# Side-chain choices in a minibinder for Hfx-Cass5

The target is an integron cassette protein containing an Hfx-Cass5 domain, from an unclassified Colwellia bacterium. The sequence used here may be just one domain of it.

Target sequence: MKVIEKVEILENDQLIVVLASGGKPDYQYIYREAAEVNWDDELKAFKSPAPREWCHSDWFHHIVKVAKNISINLVLNNDTTWVNISNNVKEQILVGRNT

The site is mostly helical, with aromatic and small hydrophobic residues lying among charged ones. Facing it is a helical minibinder of 85 residues.

Starting binder: MSEEELEREKKLREELEREMEEYYRKVMESNASEEEKEYVRELRRNAVFLIKLLANDPDFYSESMRRWQFRKIRELIRKMKEVSQ

Predicted starting complex, target first:
């Protein structure tokens, strides 16, 4: 289980999912071309491309699903920081979590 | 997803998997360099990952998200085909 420290939309419209500093994910990057989800070691975050056909909440759920398929269970909590995330996008992210 | 959509997508995934395996086998049985073979192994791993992702939870992704993923699978297979030529 890896706690999500921050969810942020960058100026270039990429979504990042930052992990808490206490854990580095032990995963392989061999699916980067397929999933278009990358790990940024400087940001300590999973990173999407700028969405074109998908919205940011879609990319969030995709990142969680991709991580889960490589045995990384990403979780939100009450301490999660939301940066440049509208209330609508946050709500969409939180609703999809229950499905 | 309707039962009809689920069955149609299952058949599509199976067809893509068969096509993928055909090109994979052609490259592995060819005089391709070890670099080319390793590239094709990576392409196959990526395509298999997406096929399994779509199969394991078909209601997780929206229609547009599934369409994007099928397009990615086809792109990976096309790259394998290019090496096999």
């Amino acid at each position: 289980m890896k706690v999500i420290e921050k969810v942020e939309i960058l100026e270039n419209d990429q979504l990042i999912v930052v992990l808490a500093s206490g854990g580095k994910p032990d995963y392989q990057y061999i699916y980067r071309e397929a999933a278009e989800v990358n790990w940024d070691d400087e940001l300590k975050a999973f990173k999407s491309p700028a969405p074109r056909e998908w919205c940011h909440s879609d990319w969030f759920h995709h990142i969680v699903k991709v991580a889960k398929n490589i045995s990384i269970n990403l979780v939100l909590n009450n301490d999660t920081t939301w940066v440049n995330i509208s209330n609508n996008v946050k709500e969409q992210i939180l609703v999809g979590r229950n499905t | 997803m309707s039962e009809e959509e689920l069955e149609r997508e299952k058949k599509l995934r199976e067809e893509l998997e068969r096509e993928m395996e055909e090109y994979y086998r052609k490259v592995m049985e060819s005089n391709a360099s070890e670099e080319e073979k390793e590239y094709v192994r990576e392409l196959r791993r990526n395509a298999v990952f997406l096929i399994k992702l779509l199969a394991n939870d078909p209601d997780f992704y929206s229609e547009s998200m599934r369409r994007w993923q099928f397009r990615k699978i086809r792109e990976l297979i096309r790259k394998m085909k290019e090496v096999s030529q």

At the start, the binder's second helix lies against target Ile30, Tyr31, Ala34 and Val66. The following loop meets target His61, His62 and Lys65, and the third helix reaches target Trp54, Trp59 and several acidic residues.

Each trial makes one or two substitutions in the running best and is judged against it. All structures and outcomes here are computed rather than measured, so real binding may differ.

## The second helix and its surroundings

Trial 1 makes L43T in the second helix, where binder Leu43 has no steady contact with the target. The mutant is predicted to be affinity-enhancing and becomes the running best. Thr43 makes no lasting contact either, so the interface does not explain the gain.

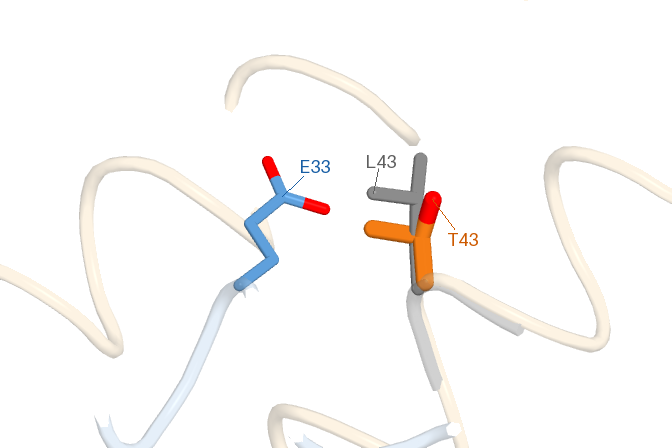
L43T near target Glu33, with the old side chain in gray, the new one in orange and the target in blue. The close-ups each come from a single predicted structure, whose polar contacts are dashed; the discussion ignores those that don't recur across predictions.

Trial 2 is E42M/F60L. Binder Glu42 has no regular partner, while Phe60, in the loop, rests against target His61 and Lys65. The model predicts impaired binding, and the pair is dropped. Met42 reaches target Ile30, but Leu60 holds only Lys65, and binder Asp57 loses its salt bridge to that lysine. These losses may outweigh the new packing, though the trial cannot separate the two substitutions.

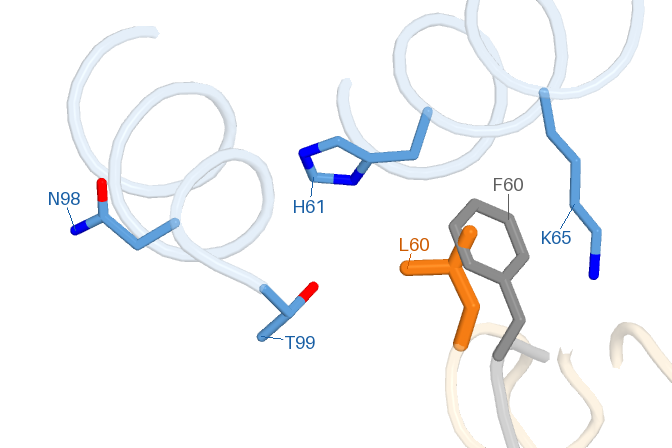
F60L with target His61, Lys65, Asn98 and Thr99.

Trial 3, F49I, changes a binder phenylalanine that sits against target Tyr31, Val66 and Asn69. The variant shows a large predicted affinity loss and is discarded. The model cannot place this binder reliably, leaving no new contacts to inspect. Plausibly, a shorter, branched side chain cannot cover the same surface as a flat ring.

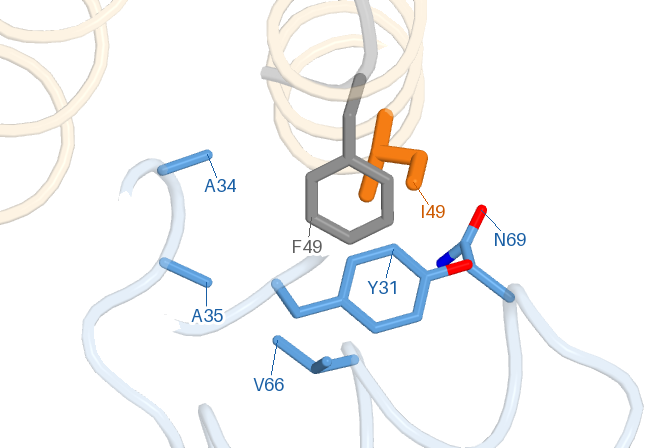
F49I among target Tyr31, Ala34, Ala35, Val66 and Asn69.

Trial 4 is N46A/Q69L. Binder Asn46 touches target Tyr31 and Ala34 and hydrogen-bonds to the Ala34 backbone, while Gln69, in the third helix, grazes target His62. The prediction classes this mutant as strongly affinity-enhancing, and both substitutions are carried forward.

The new side chains make only faint contact, Ala46 with target Ile30, Tyr31 and Ala34, and Leu69 with His62. Elsewhere, binder Phe49 gains target Ile70, Leu50 gains target Ala35, and the Leu53 backbone hydrogen-bonds to target Lys65. Salt bridges from binder Asp57 and Lys79 disappear, as does Leu76's packing against target Glu33. Small, helix-friendly alanine may let the helix settle closer, but neither substitution can take the credit alone.

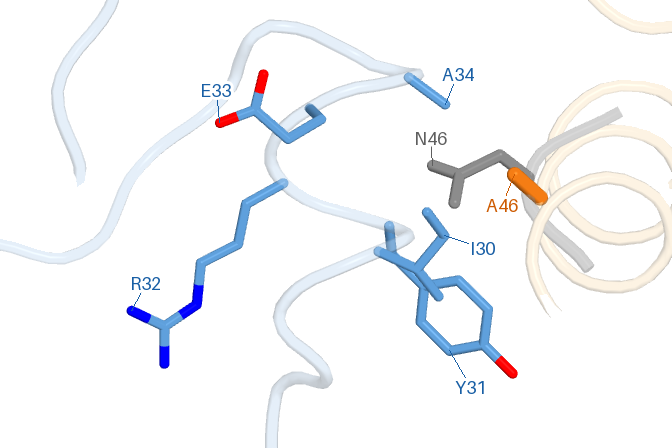
N46A beside the target stretch from Ile30 to Ala34.

## The loop at target His61 and Lys65

Trial 5 makes F60L alone, replacing the binder ring that lies on target His61 and Lys65. Modelled binding is impaired, so Phe60 stays. Leu60 again keeps Lys65 and loses His61, and new polar contacts from binder Asp57 to target Lys65 and Lys68 do not compensate. Spanning both target residues appears to take an aromatic ring.

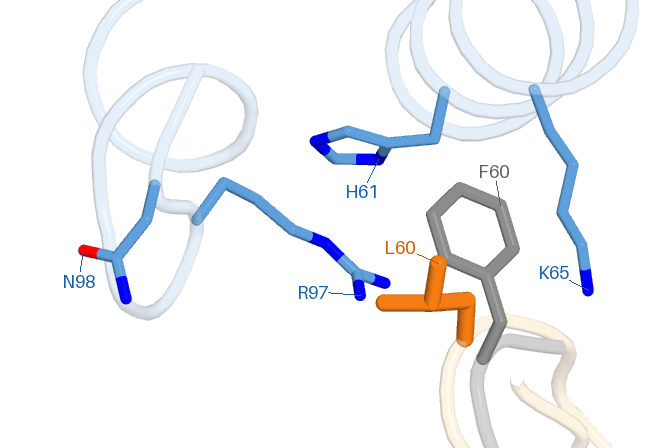
F60L with target His61, Lys65, Arg97 and Asn98.

Trial 6, F60Y, starts from the same phenylalanine and the same partners. The result is a predicted affinity gain, and Tyr60 joins the running best. Tyrosine preserves the packing on target His61 and Lys65, extends it to Arg97, and hydrogen-bonds to the His61 backbone. The likely benefit is that the ring keeps its place while the added hydroxyl finds a polar partner.

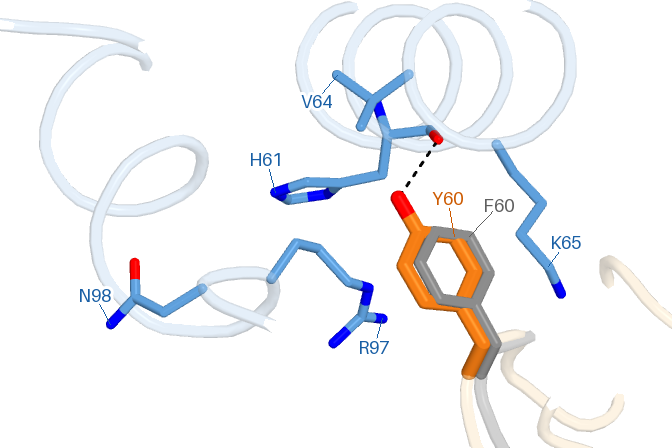
F60Y with target His61, Val64, Lys65 and Arg97.

## Around target Asn69

Trial 7 applies F49I to the updated binder, whose Phe49 contacts target Tyr31, Val66, Asn69 and Ile70. The mutant is predicted to be strongly affinity-reducing and is set aside. Ile49 retains only Asn69, and binder Leu50 and Leu53 lose contacts too, while Glu42 and Thr43 pick up target Tyr29. This suggests that the helix shifts when the ring is missing.

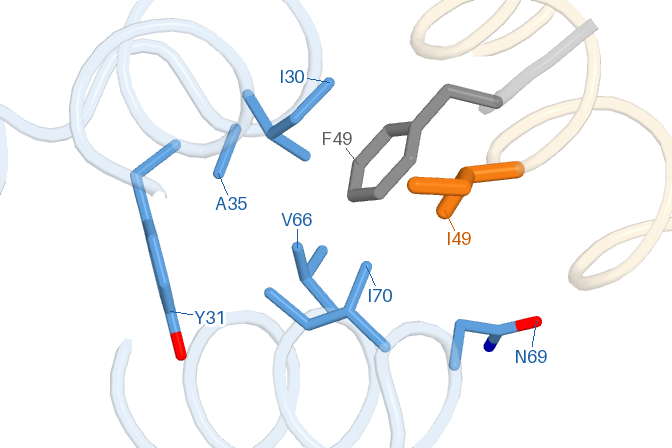
F49I with target Tyr31, Val66, Asn69 and Ile70.

Trial 8 makes N56D in the loop. Binder Asn56 hydrogen-bonds to target Asn69 and, through its backbone, to Lys65. The model predicts essentially unaltered binding, and the running best keeps Asn56. Aspartate preserves the backbone bond but loses the one to Asn69. That bond may be worth little, or a negative charge near the lysine may offset its loss.

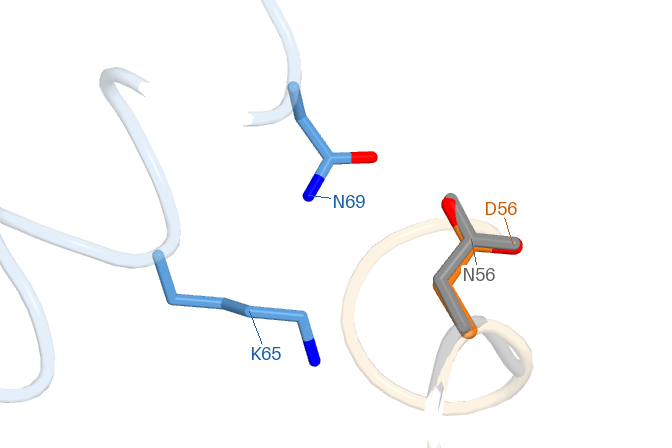
N56D beside target Lys65 and Asn69.

## Where the two helices meet the target

Trial 9, W68S, changes the third-helix tryptophan that lies against target Glu36, Trp54 and Trp59. The variant gives a predicted affinity loss and is not kept. Ser68 hydrogen-bonds to target Glu53 and Trp54, and both it and binder Leu69 touch Trp54, but the packing on Glu36 and Trp59 is gone. The new polar bonds seem a poor trade for tryptophan's broad surface.

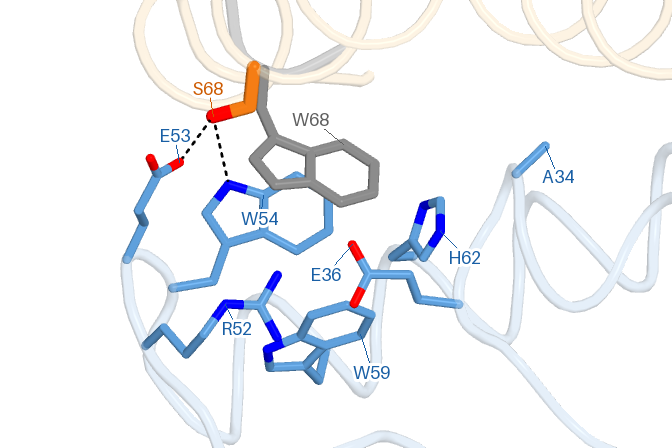
W68S with target Glu36, Glu53, Trp54 and Trp59.

Trial 10 is F49I/L76F. Binder Phe49 covers target Tyr31, Val66, Asn69 and Ile70, whereas Leu76 only brushes Ala34. The computed classification is strongly affinity-reducing, and neither change survives. Phe76 remains marginal, and Ile49 now meets target Ile30, Tyr31 and Ala34. The backbone bonds from binder Leu53 and Asn56 to target Lys65 both break. Given its showing alone, F49I is probably the main cause.

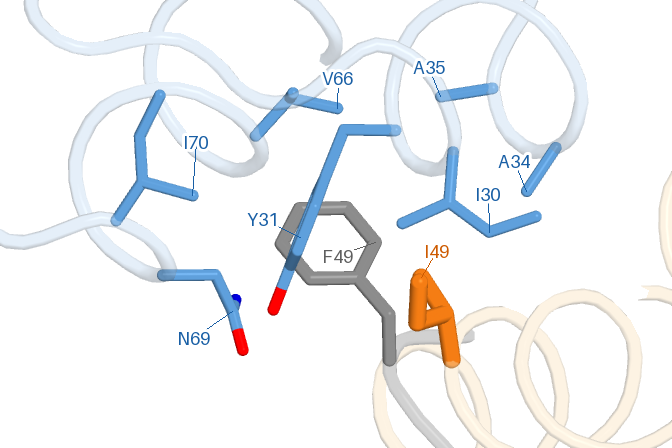
F49I with target Ile30, Tyr31, Ala34, Val66, Asn69 and Ile70.

Trial 11, K72M, replaces the binder lysine that forms a salt bridge with target Glu36. The model points to impaired binding, so Lys72 remains. Met72 only skims target Ala34 and Glu36. Methionine is similarly long and flexible but neutral, which suggests that the charge is what matters here.

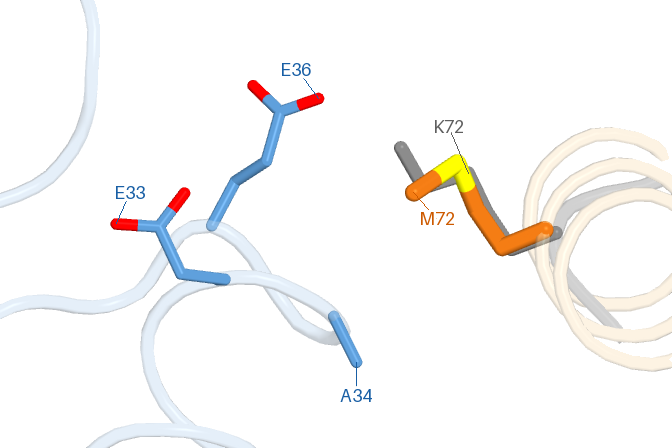
K72M near target Glu33, Ala34 and Glu36.

Trial 12, F49W, enlarges the binder ring facing target Tyr31, Val66, Asn69 and Ile70. Predicted affinity falls, though less than with isoleucine, and Phe49 stays. Trp49 keeps Tyr31 and Val66 and adds target Ala35, but gives up Asn69 and Ile70. Binder Leu53 also loses its backbone bond to target Lys65. An aromatic ring seems to help, but its size and shape probably have to match too.

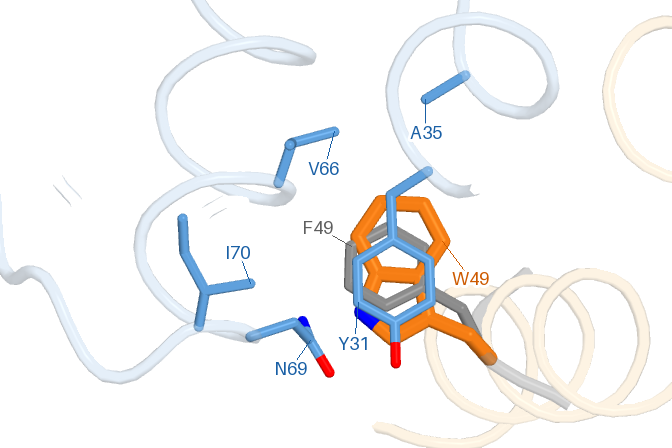
F49W among target Tyr31, Ala35, Val66, Asn69 and Ile70.

Trial 13 is L50F/M65V. Binder Leu50 rests on target Ala34 and Ala35, and Met65 on target Trp54 and Asp58. This mutant is predicted to be strongly affinity-reducing and is dropped. No reliable bound arrangement emerges, so contacts cannot explain the result. Phenylalanine might crowd the alanines, or valine might lack methionine's reach, and either or both could be responsible.

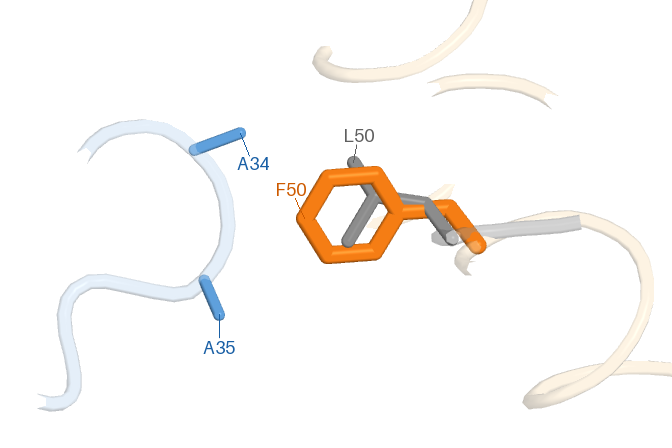
L50F beside target Ala34 and Ala35.

## The charged rim

Trial 14 makes K79R in the third helix, where binder Lys79 now has no persistent target contact. Modelled binding is about the same, and the running best is unchanged. Arg79 does form a salt bridge with target Glu33. Such a pair may add little at the rim, where water competes for both charges.

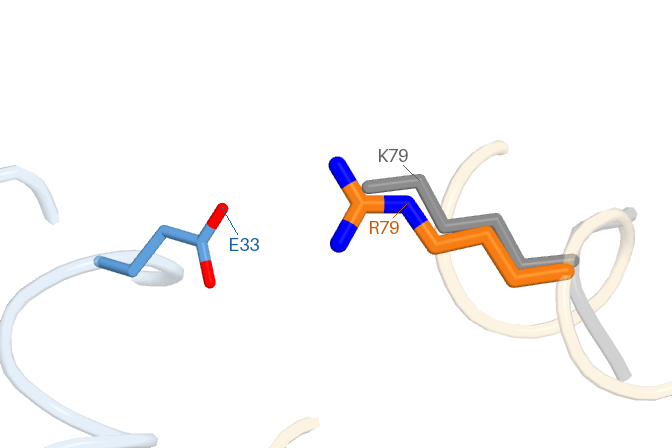
K79R opposite target Glu33.

Trial 15, E42L/R45W, changes two second-helix residues that both lean on target Ile30. The variant brings a predicted affinity loss and is left behind. Leu42 and Trp45 still touch Ile30 and gain no other partner, so the contacts offer no clear explanation. The original charged side chains may simply suit a partly exposed surface better.

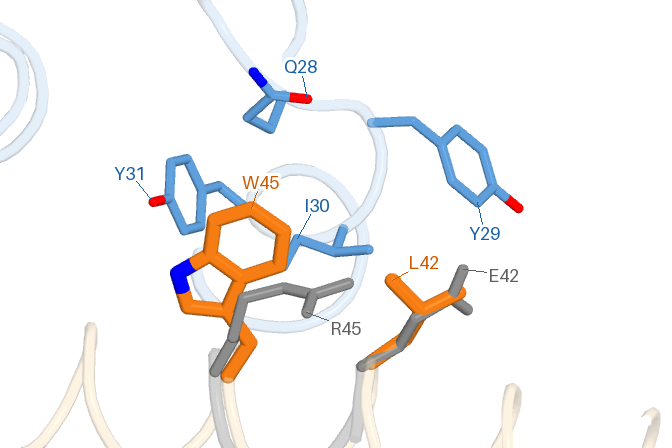
E42L/R45W with target Gln28, Tyr29, Ile30 and Tyr31.

Trial 16 makes D57T in the loop, where binder Asp57 only lightly touches target Lys65. The prediction classes it as strongly affinity-reducing, and Asp57 is retained. Thr57 packs against that lysine, but the backbone bonds to it from binder Leu53 and Asn56 vanish. Aspartate often suits tight turns, and threonine's branching may distort this one. A residue with little direct contact can apparently still position its neighbours.

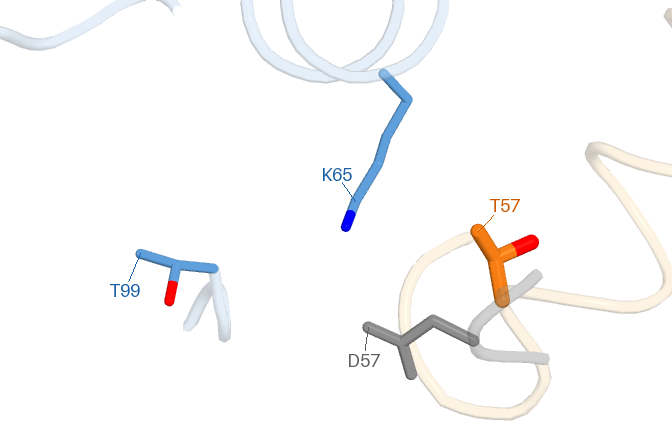
D57T with target Lys65 and Thr99.

## The target's aromatic patches

Trial 17, F49T, puts threonine where binder Phe49 meets target Tyr31, Val66, Asn69 and Ile70. The model predicts greatly impaired binding, and the substitution is discarded. Thr49 touches only target Ile30, binder Leu50 loses target Ala35, and both backbone bonds to target Lys65 go. Binder Asp57 regains its salt bridge and Trp68 reaches target Ala35, without making up the difference. Like isoleucine, threonine seems unable to keep the helix seated.

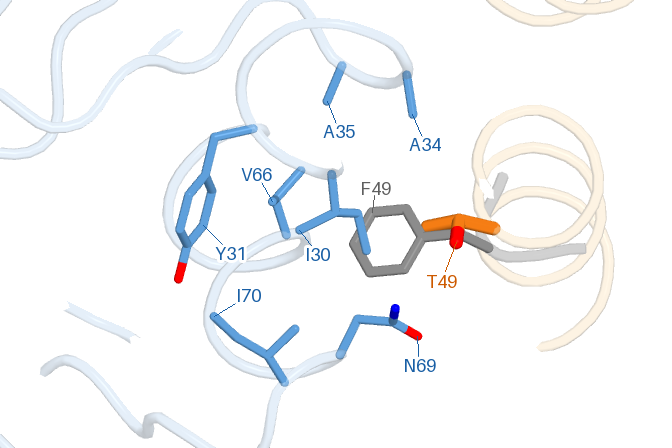
F49T with target Ile30, Tyr31, Val66, Asn69 and Ile70.

Trial 18, W68Y, exchanges the binder ring that contacts target Glu36, Trp54 and Trp59. The outcome is a predicted affinity loss, so Trp68 stays. Tyr68 keeps Trp54 and hydrogen-bonds to Glu36, but no longer reaches Trp59. Binder Glu42 gains a bond to target Tyr29, while Lys72 loses its salt bridge to Glu36. As with serine, reduced packing is a likely cost, and tyrosine may also compete with Lys72 for the glutamate.

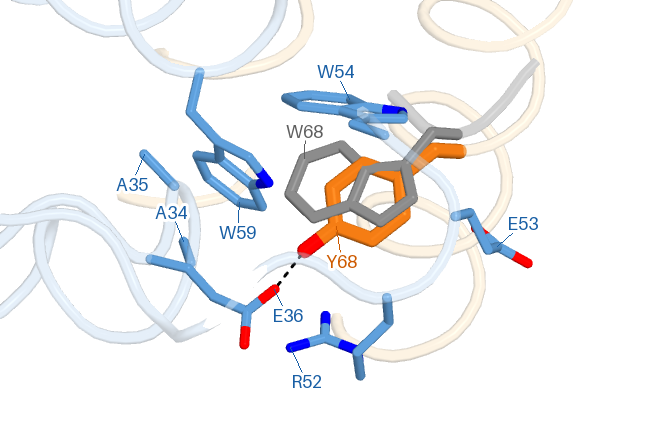
W68Y with target Glu36, Glu53, Trp54 and Trp59.

## The whole interface

The overall best design is the one from trial 6, carrying L43T/N46A/F60Y/Q69L. It is predicted to bind far better than the starting design, and its interface is modelled with confidence.

Best binder: MSEEELEREKKLREELEREMEEYYRKVMESNASEEEKEYVRETRRAAVFLIKLLANDPDYYSESMRRWLFRKIRELIRKMKEVSQ

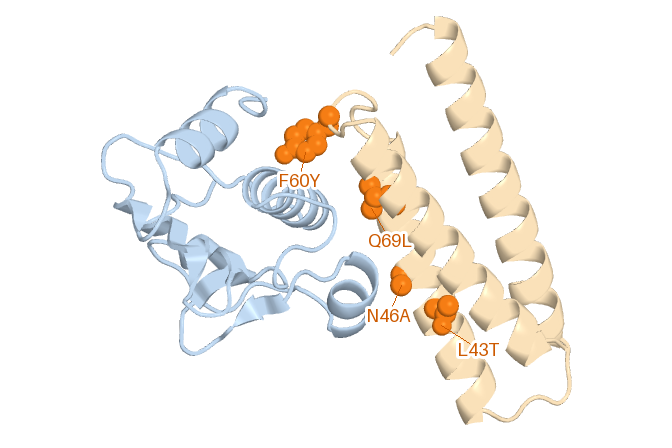
The final complex, with the target in pale blue, the binder in pale orange and side chains that differ from the start as orange spheres.

The predictions favor a binder with three aromatic anchors, each matched to its own patch. Position 49 does best with phenylalanine, against target Tyr31, Val66, Asn69 and Ile70. Position 60 favors tyrosine, which spans target His61, Lys65 and Arg97 and bonds to the His61 backbone. Position 68 favors tryptophan, broad enough to cover target Glu36, Trp54 and Trp59.

Around these anchors, the predictions favor a positive charge at binder position 72, facing target Glu36, and aspartate at 57, which appears to help the nearby backbone hold target Lys65. They also favor Thr43, for unclear reasons, and the pair Ala46 and Leu69. Binder Leu50 and Met65, tested only together, are best left in place.

The models argue against small branched residues or tryptophan at 49, leucine at 60, smaller side chains at 68, threonine at 57, and a hydrophobic pair at 42 and 45. An extra hydrogen bond or salt bridge does not by itself raise predicted affinity, and none makes up for an anchor's lost packing.